Biochemist: The target is a dinitrogenase iron-molybdenum cofactor biosynthesis domain-containing protein from Thermotogae.

Target sequence: MMKIAFGTKDGVHLNDEHFGHSELYVVYEYDGENFKKVEEIKNPYAETHMHAKVEEILEFLGHCKVWVGLSMGKGSMIKLDKLGYKPIIVESETVEDAMEELRFILAGEVEE

Starting minibinder: NEESSITLEELERELRAIMREALAQGNPVNIFKVYKKYKRKVGNDPEKRAKLRELMIEYYAPRYAQIKAAAEASEDADEDV

Folding the sequences together gives this model.
Amino acid sequence: MMKIAFGTKDGVHLNDEHFGHSELYVVYEYDGENFKKVEEIKNPYAETHMHAKVEEILEFLGHCKVWVGLSMGKGSMIKLDKLGYKPIIVESETVEDAMEELRFILAGEVEE
Amino acid sequence: NEESSITLEELERELRAIMREALAQGNPVNIFKVYKKYKRKVGNDPEKRAKLRELMIEYYAPRYAQIKAAAEASEDADEDV
Repeated sequence: MMKIAFGTKDGVHLNDEHFGHSELYVVYEYDGENFKKVEEIKNPYAETHMHAKVEEILEFLGHCKVWVGLSMGKGSMIKLDKLGYKPIIVESETVEDAMEELRFILAGEVEE
Repeated sequence: NEESSITLEELERELRAIMREALAQGNPVNIFKVYKKYKRKVGNDPEKRAKLRELMIEYYAPRYAQIKAAAEASEDADEDV
């Protein structure tokens, strides 16, 4: 079972800008078939210009292996991948649609 | 009838054409919005819903690999996640 963090504006809509600048992260557990919401995490750095580096976001999202958003810095995506995390860019604008989009994205990559 | 407004043959032909174009050009085609359109067209028909799912999985497998490869080729300076 994997934990997936969605970068959102308000718990429903994915953040329009980089994942690290999200207001609220919504965490779901995914078992390959079903999503279960387990957590919401307010970004402690949401109102600053500076604290959206991988290391800083890991302070509160380190338990979530998969990070999902509309946009992420490419260098940060490489760093996350090297650290064993899965950064995913989706085309969906809401958490609900993103979850369904992830069913297709993760179907080819579920289980090692 | 209101159960389904597309045949299985039309579904596969139309989606494969859209997906082929999107993959070949890398255009900003929002394939998930296309999926939602066709989800409405197939309705509750189990066979057509299964075909739609199959086509979507087939599309996303190479797309994710392309995105990951492009990110790995990037050497942008300091950047936020």

Structural biologist: All the structures and binding outcomes we discuss are computed, and none is measured.

Biochemist: Would the binder mutant with Ile67Arg and Glu79Asp be a stronger or a weaker candidate?

Structural biologist: Neither; predicted binding is about the same, so the starting design remains our baseline. Neither residue at 67, in helix 3, holds a target contact. In the binder's tail, the shorter Asp79 adds hydrogen bonds to target Gly75 and Ser76, but binder Ser74 and Val81 lose contact with target Lys74 and Phe19, respectively.

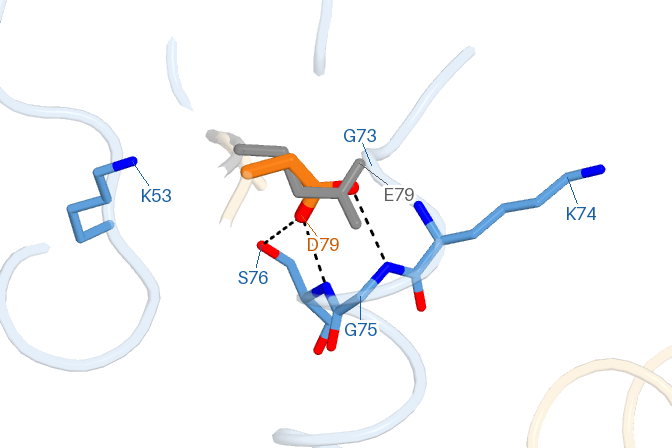
Glu79Asp, with the old side chain gray, the new one orange, and target Lys53, Gly73, Lys74, Gly75 and Ser76 blue. Throughout, dashed lines are the polar contacts of just the one model drawn; the discussion ignores those that don't recur across predictions.

Biochemist: What's Phe32Met likely to do to binding?

Structural biologist: Little, by prediction, so the baseline stays. In helix 2, methionine keeps the ring's packing against target Glu100, Glu101 and Phe104, though the Asp97 contact and the backbone hydrogen bond to Glu91 go. Another sizeable hydrophobic side chain apparently suffices.

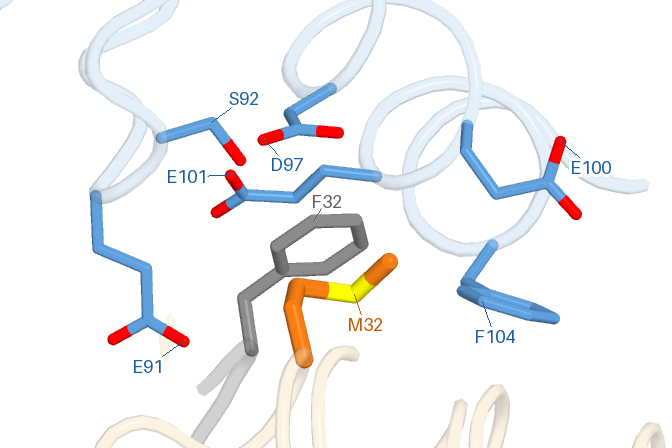
Phe32Met beside target Glu91, Asp97, Glu100, Glu101 and Phe104.

Biochemist: Is the mutant with Tyr60Asn and Glu79Asp expected to keep, gain or lose binding?

Structural biologist: It's expected to lose binding, and is dropped. Tyr60, in binder helix 3, hydrogen-bonds to target Glu101 and rests against Phe104 and Ile105, which the small asparagine hardly reaches. Asp79 makes the same contacts as in the first mutant, so I suspect the missing ring, though that mutation isn't isolated.

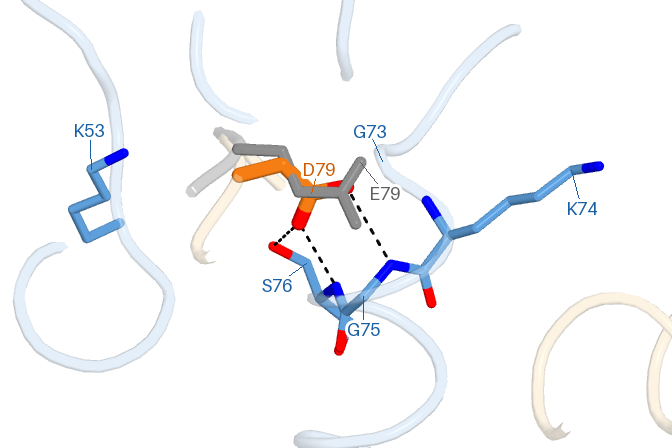
Glu79Asp with target Lys53 and Gly73 through Ser76.

Biochemist: Is binding impaired by Tyr35Asn with Lys39Val?

Structural biologist: Yes, severely in the prediction, so neither is kept. In the baseline, binder Tyr35 hydrogen-bonds to target Glu100 and lies against Phe104, while binder Lys39 only grazes that glutamate. The mutant can't be placed reliably on the target; losing the tyrosine is a plausible cause, but the two effects are inseparable here.

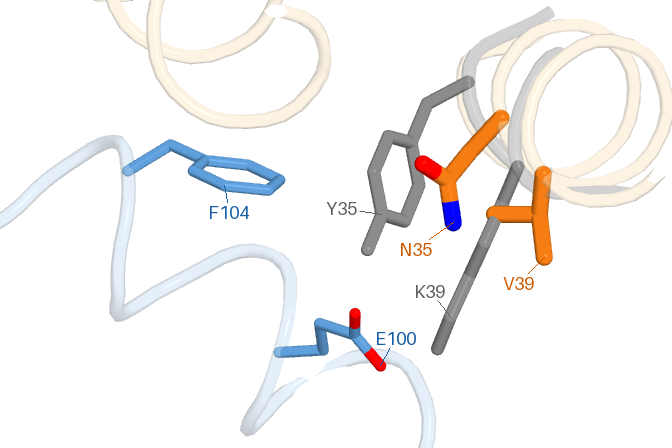
Tyr35Asn and Lys39Val, overlaid on the baseline's pose, with target Glu100 and Phe104.

Biochemist: Would Asn30Gln with Ile31Met make a stronger or a weaker candidate?

Structural biologist: The two designs are modelled as roughly equivalent, and the baseline stands. Binder residue 30 loosens its contact with target Glu91, while 31 keeps its backbone hydrogen bond there. Binder Tyr60's hydrogen bond to target Glu101 and binder Arg63's salt bridge to target Glu91 disappear without evident cost.

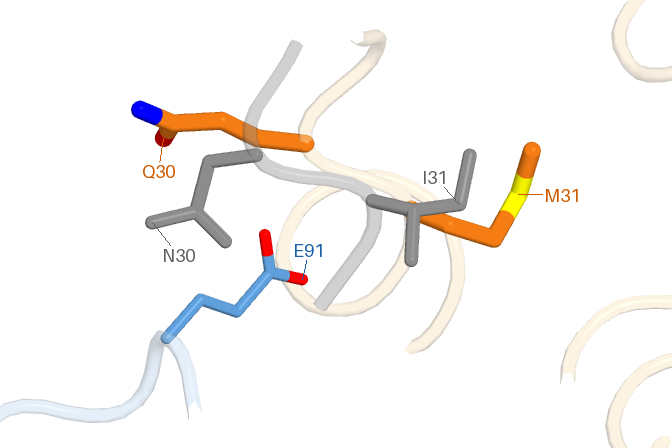
Asn30Gln and Ile31Met next to target Glu91.

Biochemist: What are Met56Trp and Asp80Tyr likely to do together?

Structural biologist: Greatly diminish predicted binding, so both are discarded. Binder Met56 normally touches target Phe104, and binder Asp80 forms a salt bridge with target Lys53 and a hydrogen bond with His21. Bulky rings might crowd either site, and tyrosine removes the charge, but there is no trustworthy mutant complex to tell us.

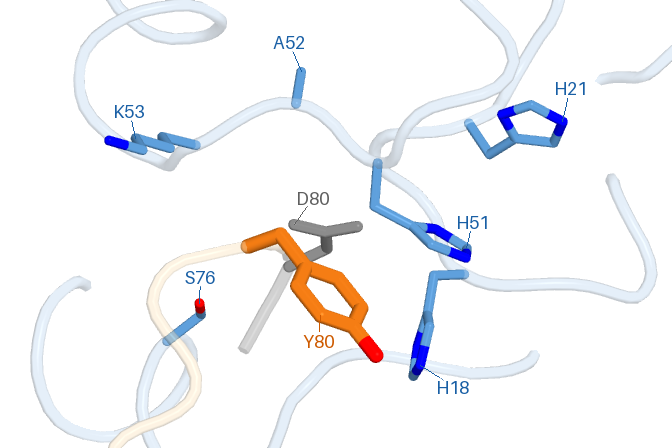
Asp80Tyr among target His18, His21, His51, Ala52, Lys53 and Ser76.

Biochemist: Should I expect Ile31Ala to keep, gain or lose binding?

Structural biologist: It's predicted to keep it, leaving the baseline unchanged. The hydrogen bond to target Glu91 comes from the binder's backbone, which probably explains why isoleucine, methionine and alanine all serve.

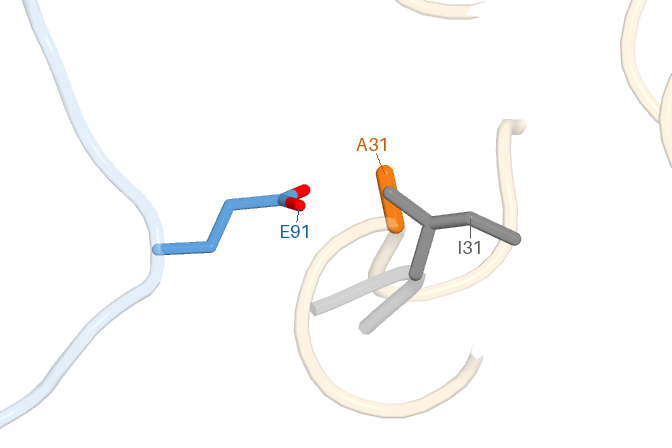
Ile31Ala beside target Glu91.

Biochemist: Does Arg63Val impair binding?

Structural biologist: Yes, computed binding weakens, so arginine stays. Its salt bridge to target Glu91 goes, and the short, uncharged valine finds no lasting partner. Since that bridge also vanishes harmlessly in the Asn30Gln and Ile31Met mutant, arginine's overall charge or better fit to a helix may matter too.

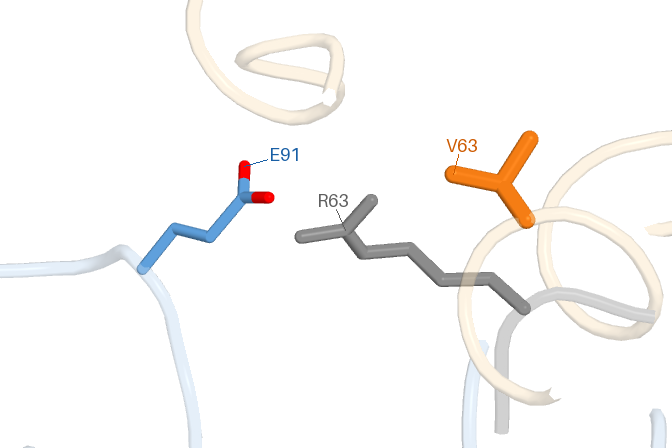
Arg63Val with target Glu91.

Biochemist: Would Phe32Ser with Met56Leu be a stronger or a weaker candidate?

Structural biologist: Much weaker, by prediction, so neither is carried forward. Both original residues lie against target Phe104, and the mutant has no dependable placement. Small, polar serine probably can't supply the packing that phenylalanine or methionine does, though leucine may contribute to the loss.

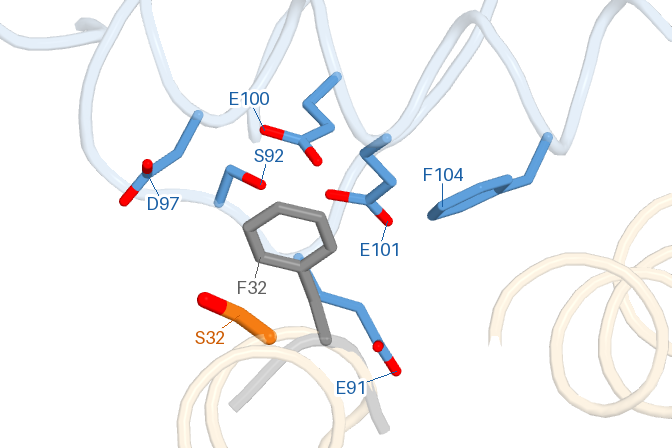
Phe32Ser, overlaid on the baseline's pose, with target Glu91, Asp97, Glu100, Glu101 and Phe104.

Biochemist: What's Val29Arg likely to do to binding?

Structural biologist: Enhance it, according to the prediction, and this mutant becomes the baseline. Either residue in this binder loop only brushes target Glu91, and binder Arg63 loses its salt bridge, so the contacts don't explain the gain. Longer-range attraction to the acidic surface is one possibility.

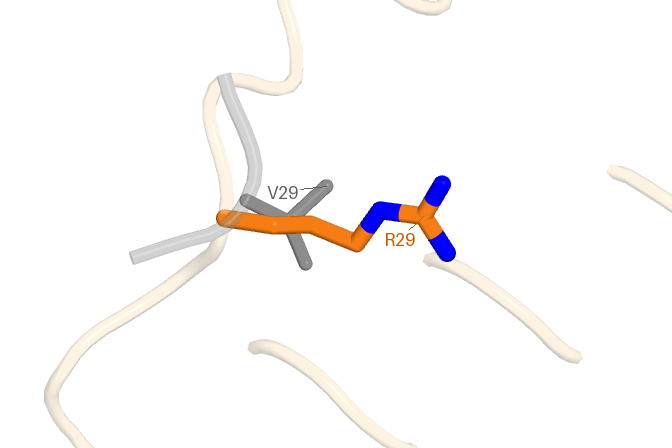
Val29Arg, with no target residue near enough to be drawn.

Biochemist: Is the Ala61Val mutant expected to keep, gain or lose binding?

Structural biologist: It's expected to lose a great deal against the new baseline, so alanine stays. In helix 3, it just reaches target Gly108, whereas valine presses against both Gly108 and Phe104. Binder Ile57, Tyr64 and Lys68 then lose their respective contacts with target Ala107, Ile88 and Asp81. The branched side chain may wedge the helix away.

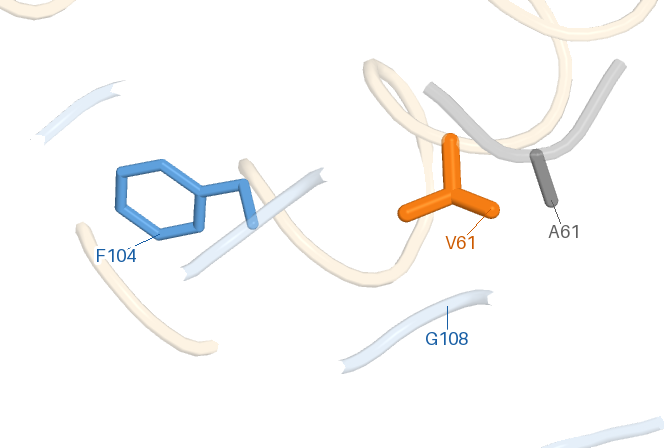
Ala61Val with target Phe104 and Gly108.

Biochemist: Is binding impaired by Ala71Lys?

Structural biologist: Yes, modelled binding falls, and the mutation is dropped. Late in helix 3, alanine nestles against target Lys74 and Ile78; lysine touches Met77 instead. Binder Lys39 and Lys68 also lose salt bridges to target Glu100 and Asp81, respectively. A long, positive side chain probably fits poorly beside the target's lysine.

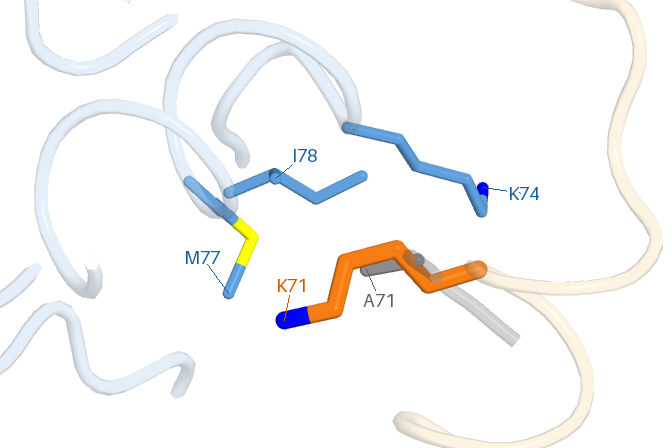
Ala71Lys near target Lys74, Met77 and Ile78.

Biochemist: Would Lys36Leu make a stronger or a weaker candidate?

Structural biologist: Weaker, as computed, so the baseline holds. Lysine in helix 2 forms a salt bridge with target Asp97, while leucine makes no persistent contact. Losing that charge pairing is the likely cost.

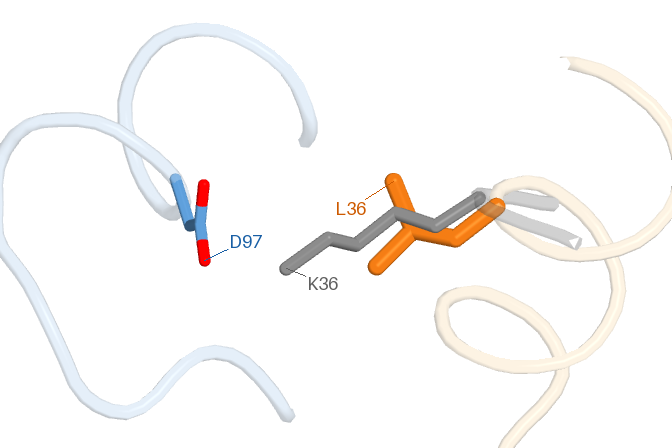
Lys36Leu beside target Asp97.

Biochemist: What's Asn30Asp likely to do?

Structural biologist: Diminish predicted binding, so asparagine remains. In this baseline's loop, either residue only skims target Glu91, though the mutant also loses binder Tyr64's contact with target Ile88. Neutral glutamine is tolerated here alongside Ile31Met, which suggests repulsion between aspartate and the nearby glutamate.

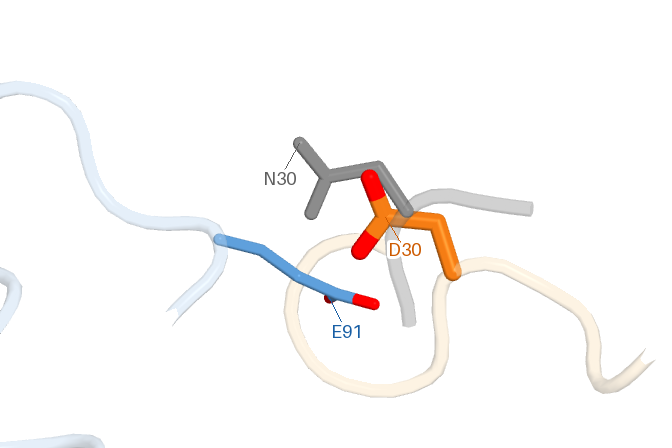
Asn30Asp next to target Glu91.

Biochemist: Should I expect Tyr35Gln to keep, gain or lose binding?

Structural biologist: A large loss is predicted, and tyrosine stays. Glutamine still touches target Phe104, but gives up both the packing and the hydrogen bond with Glu100. The ring seems necessary to span both residues, which also fits the earlier mutant containing Tyr35Asn.

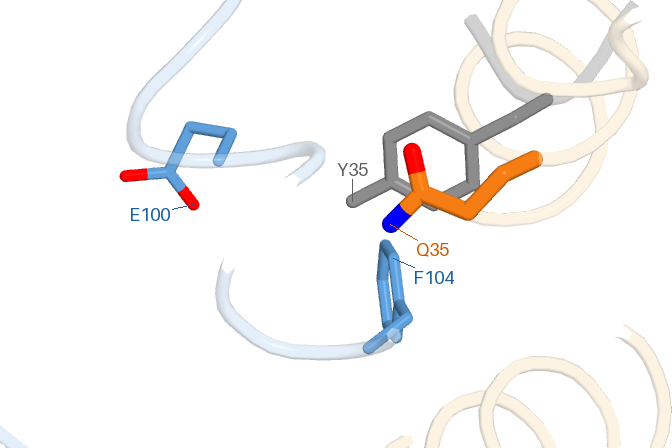
Tyr35Gln with target Glu100 and Phe104.

Biochemist: Is binding impaired by Arg53Met with Tyr64Trp?

Structural biologist: Yes, heavily in the prediction, so both helix 3 mutations are discarded. Methionine preserves arginine's contact with target Phe104, while tryptophan loses tyrosine's packing against target Ile88 and merely grazes Pro87. The larger ring may fit badly, or the lost positive charge may matter; this pair can't distinguish them.

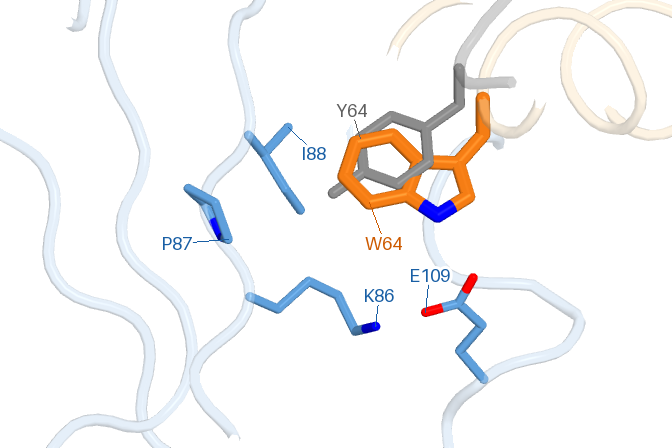
Tyr64Trp among target Lys86, Pro87, Ile88 and Glu109.

Biochemist: Would Tyr64Glu with Glu79Asp be a stronger or a weaker candidate?

Structural biologist: Far stronger, by prediction, and both join the baseline. Binder residue 64 shifts its contact from target Ile88 to Ile105. Its neighbor Arg63 regains the salt bridge to target Glu91 and hydrogen-bonds to the backbone of Ile89. Binder Asp79 again accepts hydrogen bonds along the backbone of target Lys74, Gly75 and Ser76, a loop that seems to suit a short carboxylate. Removing the ring may let helix 3 settle better, but neither mutation is tested alone, so the credit belongs to the pair.

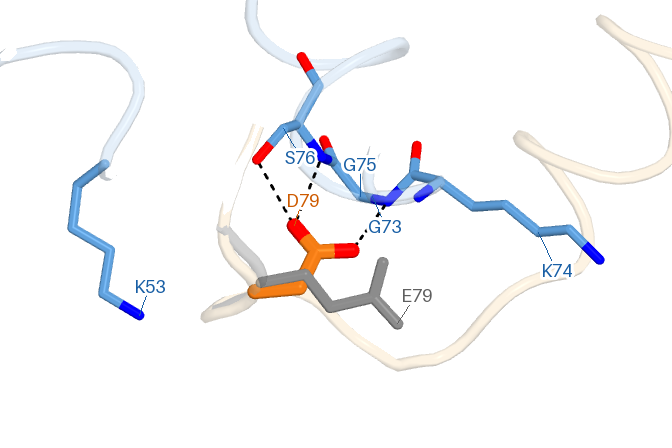
Glu79Asp beside target Lys53, Gly73, Lys74, Gly75 and Ser76.

Biochemist: Which design is best overall?

Structural biologist: The one carrying Val29Arg, Tyr64Glu and Glu79Asp. Its predicted binding is far better than the starting design's, and its interface is confidently modelled.

Final sequence: NEESSITLEELERELRAIMREALAQGNPRNIFKVYKKYKRKVGNDPEKRAKLRELMIEYYAPREAQIKAAAEASEDADDDV

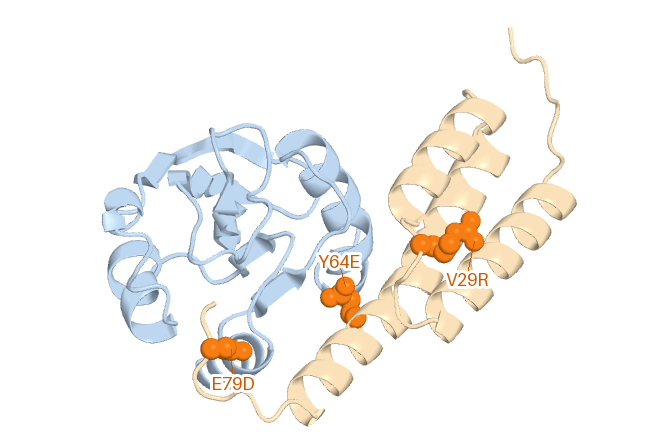
The final complex, with the target pale blue, the binder pale orange, and side chains that differ from the start as orange spheres.

Biochemist: So what does this target want from a binder?

Structural biologist: The predictions favor sizeable side chains around target Phe104 and its neighboring glutamates: tyrosines at binder positions 35 and 60, which both pack and hydrogen-bond, and phenylalanine or methionine at 32, supported by Met56 and Ile57. They favor positive binder residues at 29, 36 and 63, near target Glu91 and Asp97, and binder Glu64 together with Asp79. In the modelled tail, Asp80 pairs with target Lys53, and Val81 sits in a hydrophobic pocket including target Phe19 and Trp67.

Binder position 31 appears forgiving. The predictions argue against swapping the tyrosines at 35 and 60 for smaller polar residues, putting a negative charge at 30, removing the positive charges at 36 and 63, or enlarging the alanines at 61 and 71. Bulkier rings at 56, 64 and 80 also look risky, though that evidence comes only from paired mutations.